# Shaping a nanobody against co-chaperonin GroES

The target is co-chaperonin GroES from the Microgenomates group.

Target sequence: MKKQLNIKPLSGFALIEPEEAEEVTASGIVLPDTAKERPAQGTVLAVGAPIKHPEHEVKAEFKVGDRVLYKKWGGDEIKIGGKEYKLVKFEDVMAVIE

Starting nanobody, numbered sequentially along its chain: QVQLVESGGGLVQPRGSLRLSCAASGFDFSKTVMSWYRQAPGKEREMVSTIATEAGITNYSDSVKGRFTISRDNAKNTVYLHMNSLKPEDTAVYYCNAGRRPGLPWGQGTQVTVSS

Computed backbone of the complex, before any changes:
Amino acid sequence: MKKQLNIKPLSGFALIEPEEAEEVTASGIVLPDTAKERPAQGTVLAVGAPIKHPEHEVKAEFKVGDRVLYKKWGGDEIKIGGKEYKLVKFEDVMAVIE
Amino acid sequence: QVQLVESGGGLVQPRGSLRLSCAASGFDFSKTVMSWYRQAPGKEREMVSTIATEAGITNYSDSVKGRFTISRDNAKNTVYLHMNSLKPEDTAVYYCNAGRRPGLPWGQGTQVTVSS
């Protein structure tokens, strides 16, 4: 039986499965885009509850299943079975890829 | 070219069980997060369950947690939804979705009807 984990993000966080990055070149030279801080891409696995403030609430502008761009260095990593997943704040998800 | 074909629905009595299947083609299924949604008449489509590519991470809506189980068979390009302890509230058209495909149209879905 395959083991399955149910990770439920708390308010203001989304769980994202990152797209696998391409390997560096055969020479080992890191391409300019990979050497710079640039957005990562991934698929939304779960969305936490809105962040409630006294005057308003901040909710995700994306939903489960969306392919998104998010800040690569702004979230926390979760490694399961050798694969990386990210817990990312709503504010660090920058775009939905349509 | 991308196709998602849902099947396995039907008429079932309360507390019954069904297994839905979604056959996928036209994309790299093994690298795609898959999910199930459902839509009852007059209601918005809602997320039911999501499964990651290979790590076995799953998510469920509160309304189905503990009763439904999502699974996938990457060799068969198929995602499943095992539904147990069915309730009349589960009556809906069920759709699978491939999250990494921009502009992917919804398939026809498969009707699940739980008699009252």

All structures and outcomes here are computed predictions, and none is confirmed by experiment.

## CDR2 beside target E17, L45 and Y85

Q: With the starting nanobody as the template, is the A52P and T53A variant predicted to bind the target more strongly?

A: No, it is predicted to bind more weakly. In the template, binder A52 rests against target L45 and Y85, while binder T53 hydrogen bonds to target E17 through both backbone and side chain. Alanine removes that hydroxyl and proline constrains the loop. Either could matter, but the variant has no reliable modelled placement to inspect.

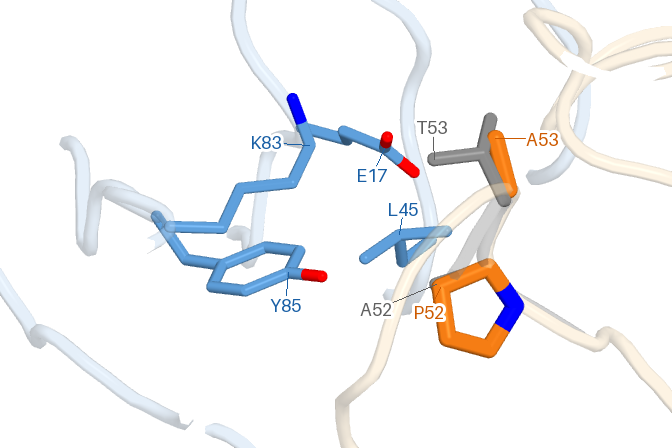
A52P and T53A laid onto the template's pose near target E17, L45 and Y85, with old side chains gray, new ones orange and target residues blue. Only one of the repeated predictions is pictured each time, with dashes for its possible hydrogen bonds; some don't hold up in repeat predictions, and the text doesn't count them.

Q: Is the A52T variant a weaker or stronger partner for the target?

A: Weaker, the prediction suggests, and its position on the target becomes uncertain. Threonine branches close to the backbone, so it may need more room than target L45 and Y85 leave around the alanine methyl.

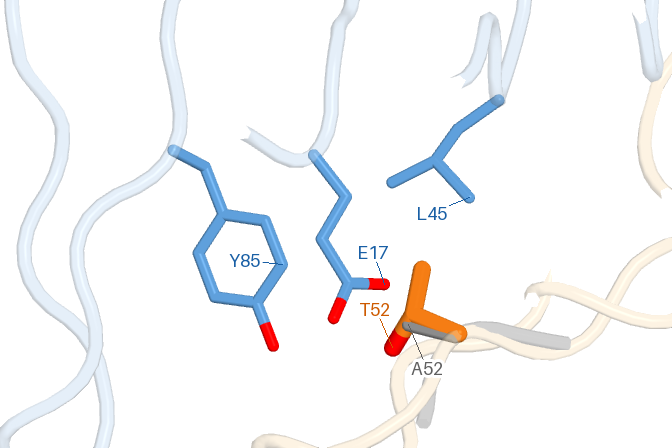
A52T laid onto the template's pose, with target E17, L45 and Y85.

Q: What binding outcome is expected from T53E together with G99V in CDR3?

A: Binding is likely impaired relative to the template, and no dependable complex emerges. Glutamate would put a negative charge beside target E17, where threonine donates a hydrogen bond. Valine adds bulk where binder G99 only grazes target T43, G65, D66 and R67. The trial cannot separate these effects.

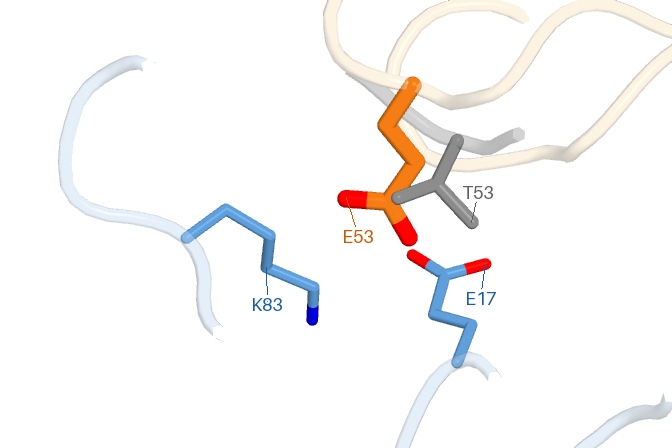
T53E with target E17 and K83.

Q: Is the interaction with the target likely to be reinforced by A52K?

A: No, it is predicted to be undermined, again without a trustworthy placement. Lysine could in principle pair with target E17, but a long, charged chain probably suits the spot against target L45 and Y85 poorly. The starting nanobody remains the template.

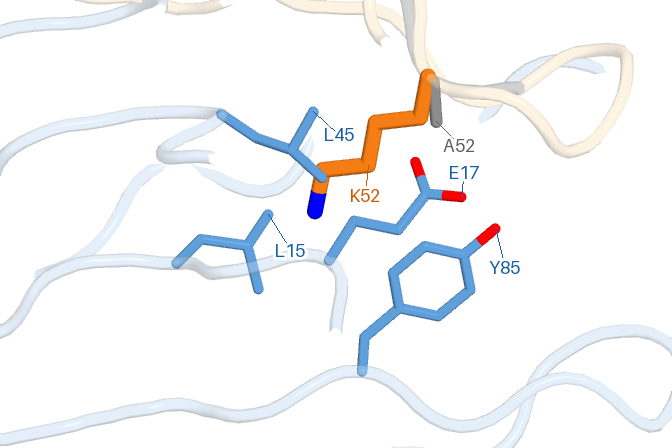
A52K laid onto the template's pose, with target L15, E17, L45 and Y85.

## CDR3 beside target G65 and R67

Q: Is the E54D and R100A variant predicted to bind more strongly?

A: Yes, it appears stronger in the prediction, and both swaps enter the template. Binder R100 lies against target E19 but also near the like charge of target R67. A100 instead rests on that arginine and forms a backbone hydrogen bond with target G65.

In CDR2, E54 has no lasting contact, whereas D54 brushes target I80, K83 and Y85. The backbones of binder A55 and T58 also gain hydrogen bonds to target Q4 and I7, respectively. Relief of charge repulsion is a plausible explanation, though neither swap is tested alone.

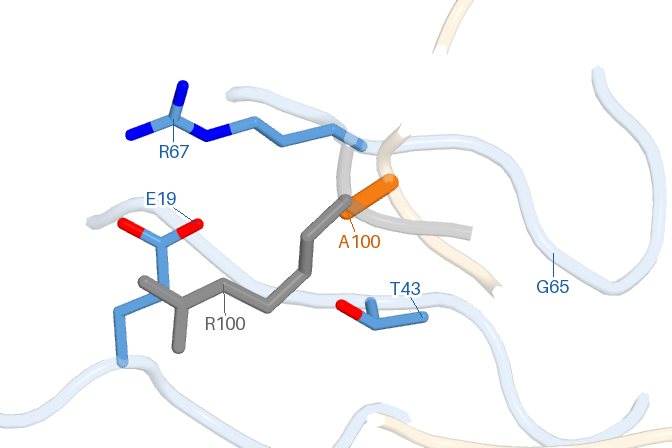
R100A with target E19, T43, G65 and R67.

Q: Does combining G99H and A100T make a weaker or stronger partner?

A: A weaker one, as modelled. Binder H99 settles against target G65, but T100 keeps neither alanine's backbone bond to that residue nor its contact with target R67. Binder Y37 also loses its bond to target V64, and binder P102 leaves target E98. The larger side chains may together unseat CDR3.

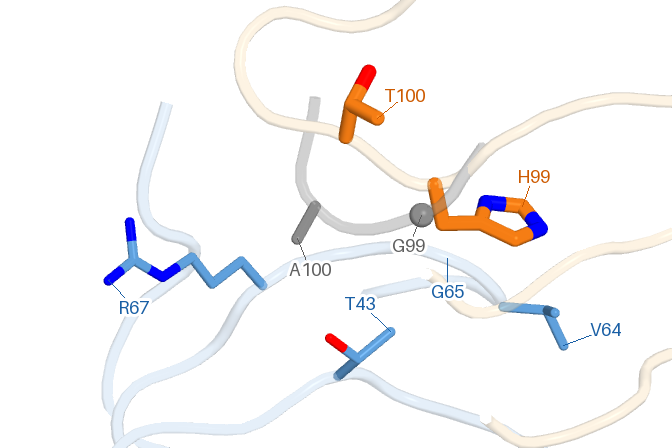
G99H and A100T with target T43, V64, G65 and R67.

## Along the target's N-terminal strand

Q: How are G56F and G99D together expected to compare with the template?

A: Predicted binding is impaired. Binder F56 keeps glycine's backbone bond to target L5 and adds contact with target K2, K3, L5 and I80, but binder T58 loses its backbone bond to target I7. Binder D99 presses on target G65 and approaches target D66, another negative charge. The added surface apparently fails to offset the disturbed pairing, the repulsion, or both.

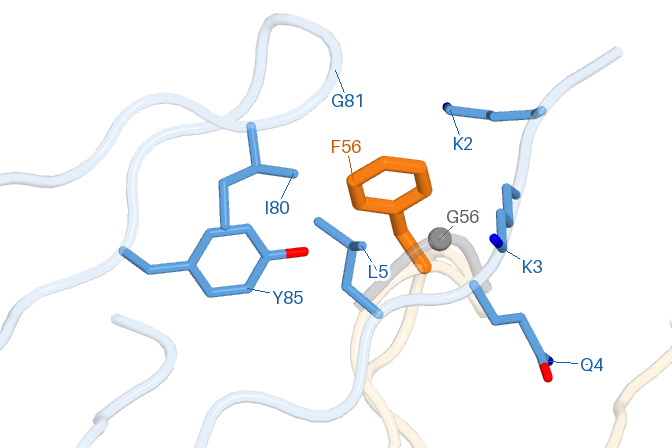
G56F with target K2, K3, L5 and I80.

Q: Is N59S likely to reinforce the interaction?

A: Yes, the prediction is a firmer interaction, and S59 joins the template. Serine keeps asparagine's hydrogen bond to the backbone of target I7 while giving up contact with target A46. Binder T50 now bonds to the backbone of target L45, binder D54 bonds to target Y85, and binder I57 reaches target I7. The shorter side chain may let CDR2 settle better, even though binder Y60 and I70 lose their bonds to target Q4.

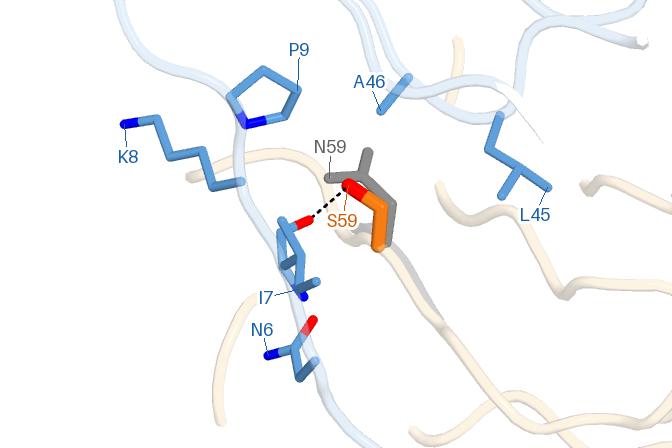
N59S with target I7, L45 and A46.

Q: Is the G56D variant predicted to bind more strongly?

A: No, its modelled binding is weaker. The backbone bond to target L5 survives and aspartate touches target I80, but neighbouring binder I57 loses contact with target L15 and L45. Glycine may allow a backbone shape that a side chain here disturbs.

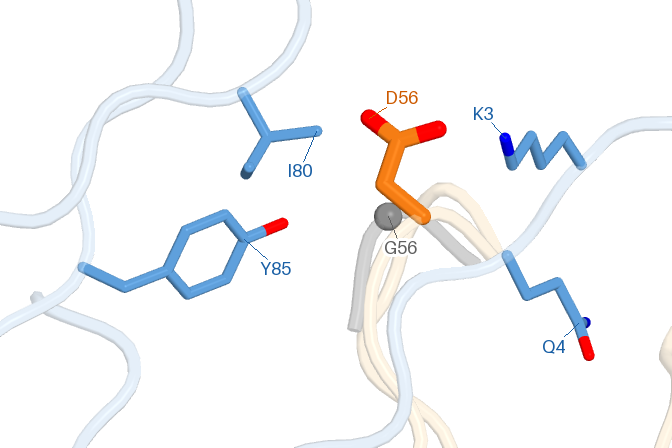
G56D with target K3, Q4, I80 and Y85.

## The CDR loops near target R67, Q4 and Y85

Q: Is the A100L variant a weaker or stronger partner?

A: Much weaker, by the prediction. Binder A100 bonds to the backbone of target G65 and lies against target R67, whereas leucine only skims both. Since arginine and threonine also lack that bond, a small side chain seems necessary for the backbones to meet.

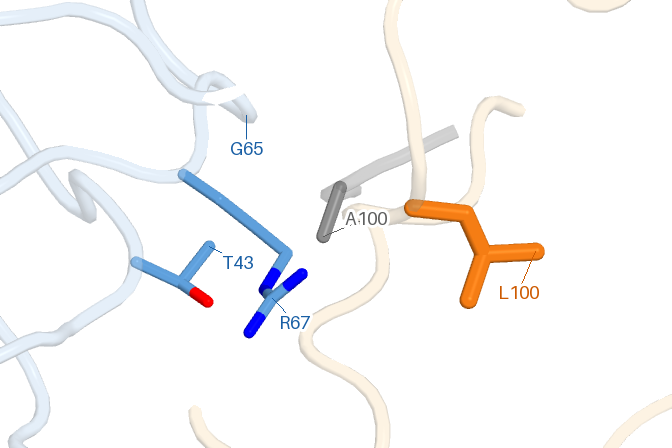
A100L with target T43, G65 and R67.

Q: What is the expected outcome of D54Q with T58H?

A: Binding is expected to be severely impaired, and the variant finds no convincing position. In the template, binder D54 bonds to target Y85 despite the nearby negative charge of target E17. Binder T58 leans on target Q4 and pairs with the backbone of target L5 and I7. Threonine favors extended strands, so replacing it may loosen this pairing, but either swap could be responsible.

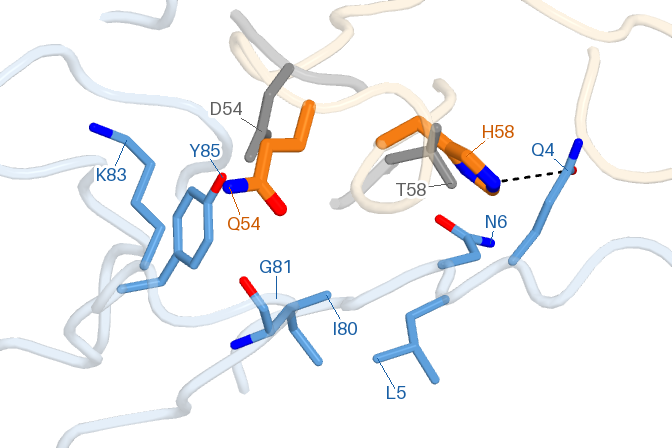
D54Q and T58H with target Q4, L5, N6, K83 and Y85.

Q: Are S35K and D54W likely to reinforce the interaction?

A: No, they are predicted to undermine it badly, leaving no reliable complex. Binder S35, in CDR1, has no regular target contact, so lysine might disturb the nanobody itself. Tryptophan puts a large ring in place of the aspartate that bonds to target Y85. The cause stays unresolved.

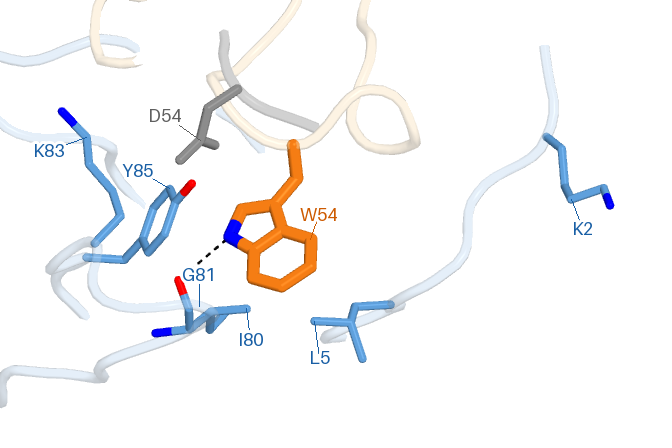
D54W with target K2, I80, K83 and Y85.

## The hydrophobic patch around target L45

Q: Is the T50A variant predicted to bind more strongly?

A: Yes, its computed binding is stronger, and A50 is carried into the template. Alanine still touches target L45 but gives up threonine's contact with target V64 and its bond to the L45 backbone. Binder S59 takes over that bond, leaving target I7. Trimming one side chain thus seems to make room for a neighbour to satisfy the same backbone.

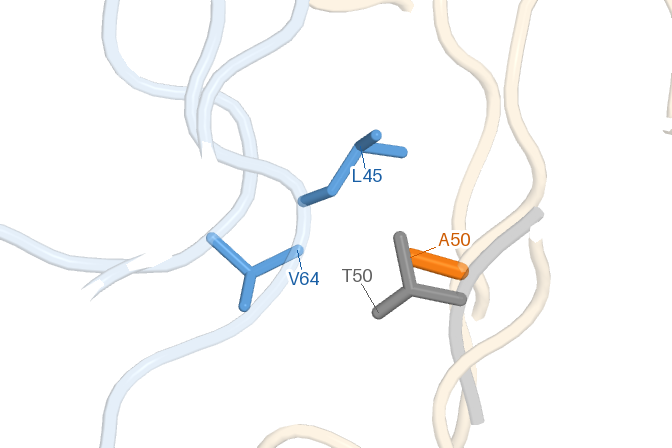
T50A with target L45 and V64.

Q: Does I57L make a weaker or stronger partner?

A: Apparently neither, as predicted binding is comparable, so the template keeps I57. Leucine retains the contacts with target I7, L15, I80 and Y85 and adds target L5 and L45, while binder D54 loses its bond to target Y85. This nonpolar patch seems to accept either isomer.

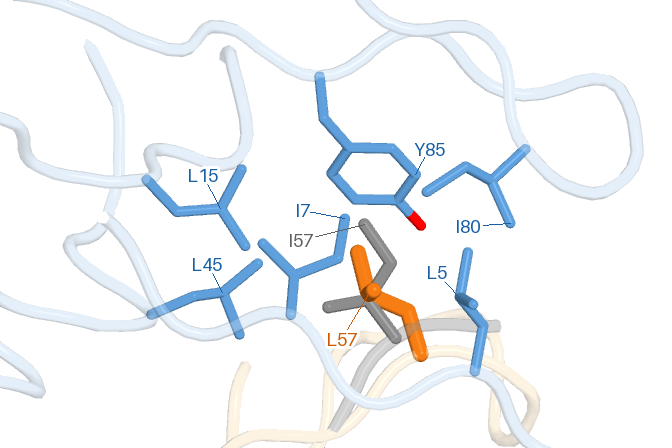
I57L with target L5, I7, L15, L45, I80 and Y85.

Q: How are I51N and G56L together expected to affect binding?

A: It is predicted to be greatly impaired. Binder I51 lightly touches target Q4 and L45, while asparagine has no lasting contact. Binder L56 meets target I80 but loses the backbone bond to target L5. The nanobody shifts, moving its V33 from target T43 and L45 to target K83 and Y85. Losing the flexible glycine, or an isoleucine that may support the loop from within, could explain this.

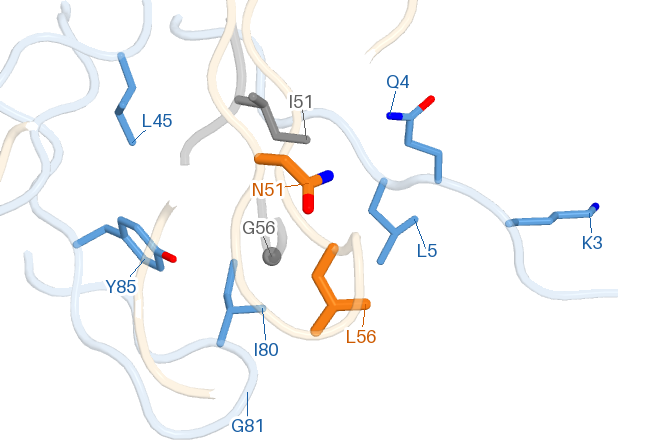
I51N and G56L with target Q4, L5, L45 and I80.

## CDR3 at the target's C-terminus

Q: Is P102E likely to reinforce the interaction?

A: No, the modelled interaction is sharply undermined. Binder P102 rests on target E98, whereas glutamate finds no stable partner, and binder A50 also leaves target L45. Repulsion from the acidic chain end and loss of proline's rigidity are both plausible causes.

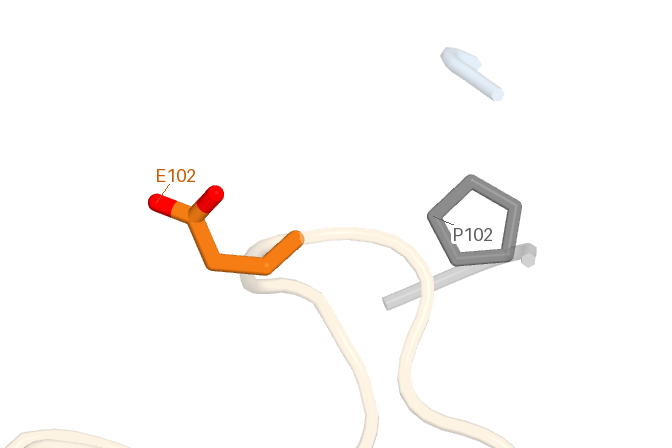
P102E with the old binder laid onto the new pose and no target residue near enough to draw.

## CDR2 against target L45, V64 and Y85

Q: Is the A50L variant predicted to bind more strongly?

A: No, it is predicted to bind far more weakly. Leucine touches target V64 as well as L45, but binder Y37 loses its bond to the V64 backbone. Binder D54 and I57 also lose their links to target Y85 and I7, respectively. With alanine ahead of both threonine and leucine, bulk here probably props the surfaces apart.

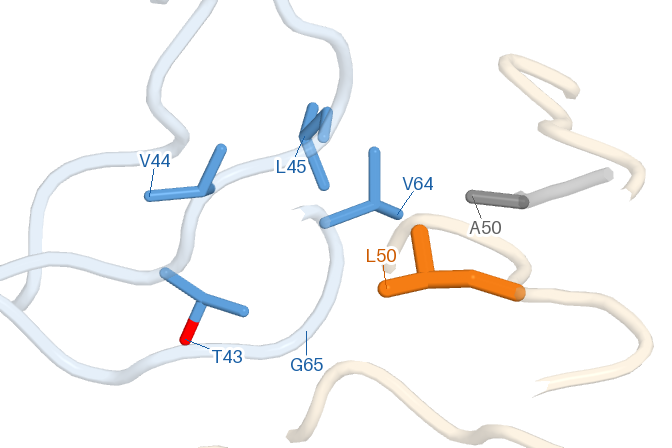
A50L with target T43, L45, V64 and G65.

Q: Is the variant with A52P alone a weaker or stronger partner?

A: Far weaker, the prediction indicates. Proline touches target L45 and Y85 just as alanine does. However, binder A55 loses its bond to target Q4, binder D54 nears the like charge of target E17, and binder I57 trades target L15 for L5. The rigid ring probably distorts the loop that follows it.

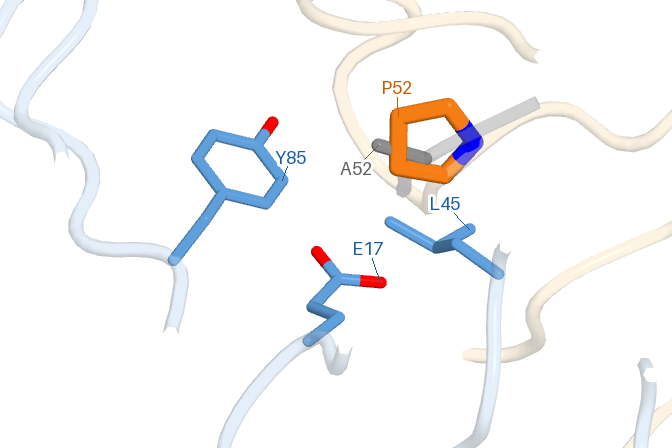
A52P with target E17, L45 and Y85.

## What the target asks of a binder

The best design carries T50A, E54D, N59S and R100A. It is predicted to bind far better than the starting nanobody, and its interface is modelled with confidence.

Final sequence: QVQLVESGGGLVQPRGSLRLSCAASGFDFSKTVMSWYRQAPGKEREMVSAIATDAGITSYSDSVKGRFTISRDNAKNTVYLHMNSLKPEDTAVYYCNAGARPGLPWGQGTQVTVSS

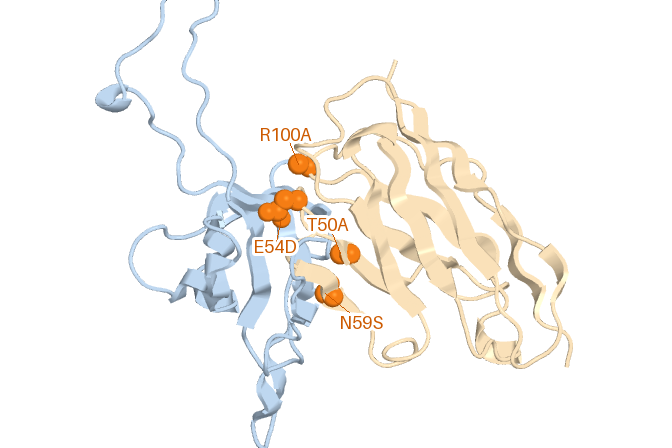
The final complex, with the target pale blue, the binder pale orange and side chains that differ from the start as orange spheres.

The predictions favor a CDR2 whose G56 and T58 pair with the target's backbone along L5 and I7, with isoleucine or leucine at binder position 57 filling the hydrophobic patch. Against target L45, they favor alanine at binder positions 50 and 52 and serine at 59. Short polar residues complete the loop, with binder T53 bonding to target E17, and binder D54 bonding to target Y85 and forming a salt bridge with target K2.

In CDR3, they favor a small A100 beside target G65 and R67, and P102 against target E98. Untested supporting contacts include binder V33 on target E17, T43 and L45, binder Y37 and M47 at target V64, and a salt bridge from binder D62 to target K8.

The predictions argue against bulk at binder positions 50, 52, 56 and 100, and against proline at 52. Less directly, they discourage adding like charges beside target E17, D66, R67 or E98. On this surface, they tend to reward small side chains that let the backbones meet.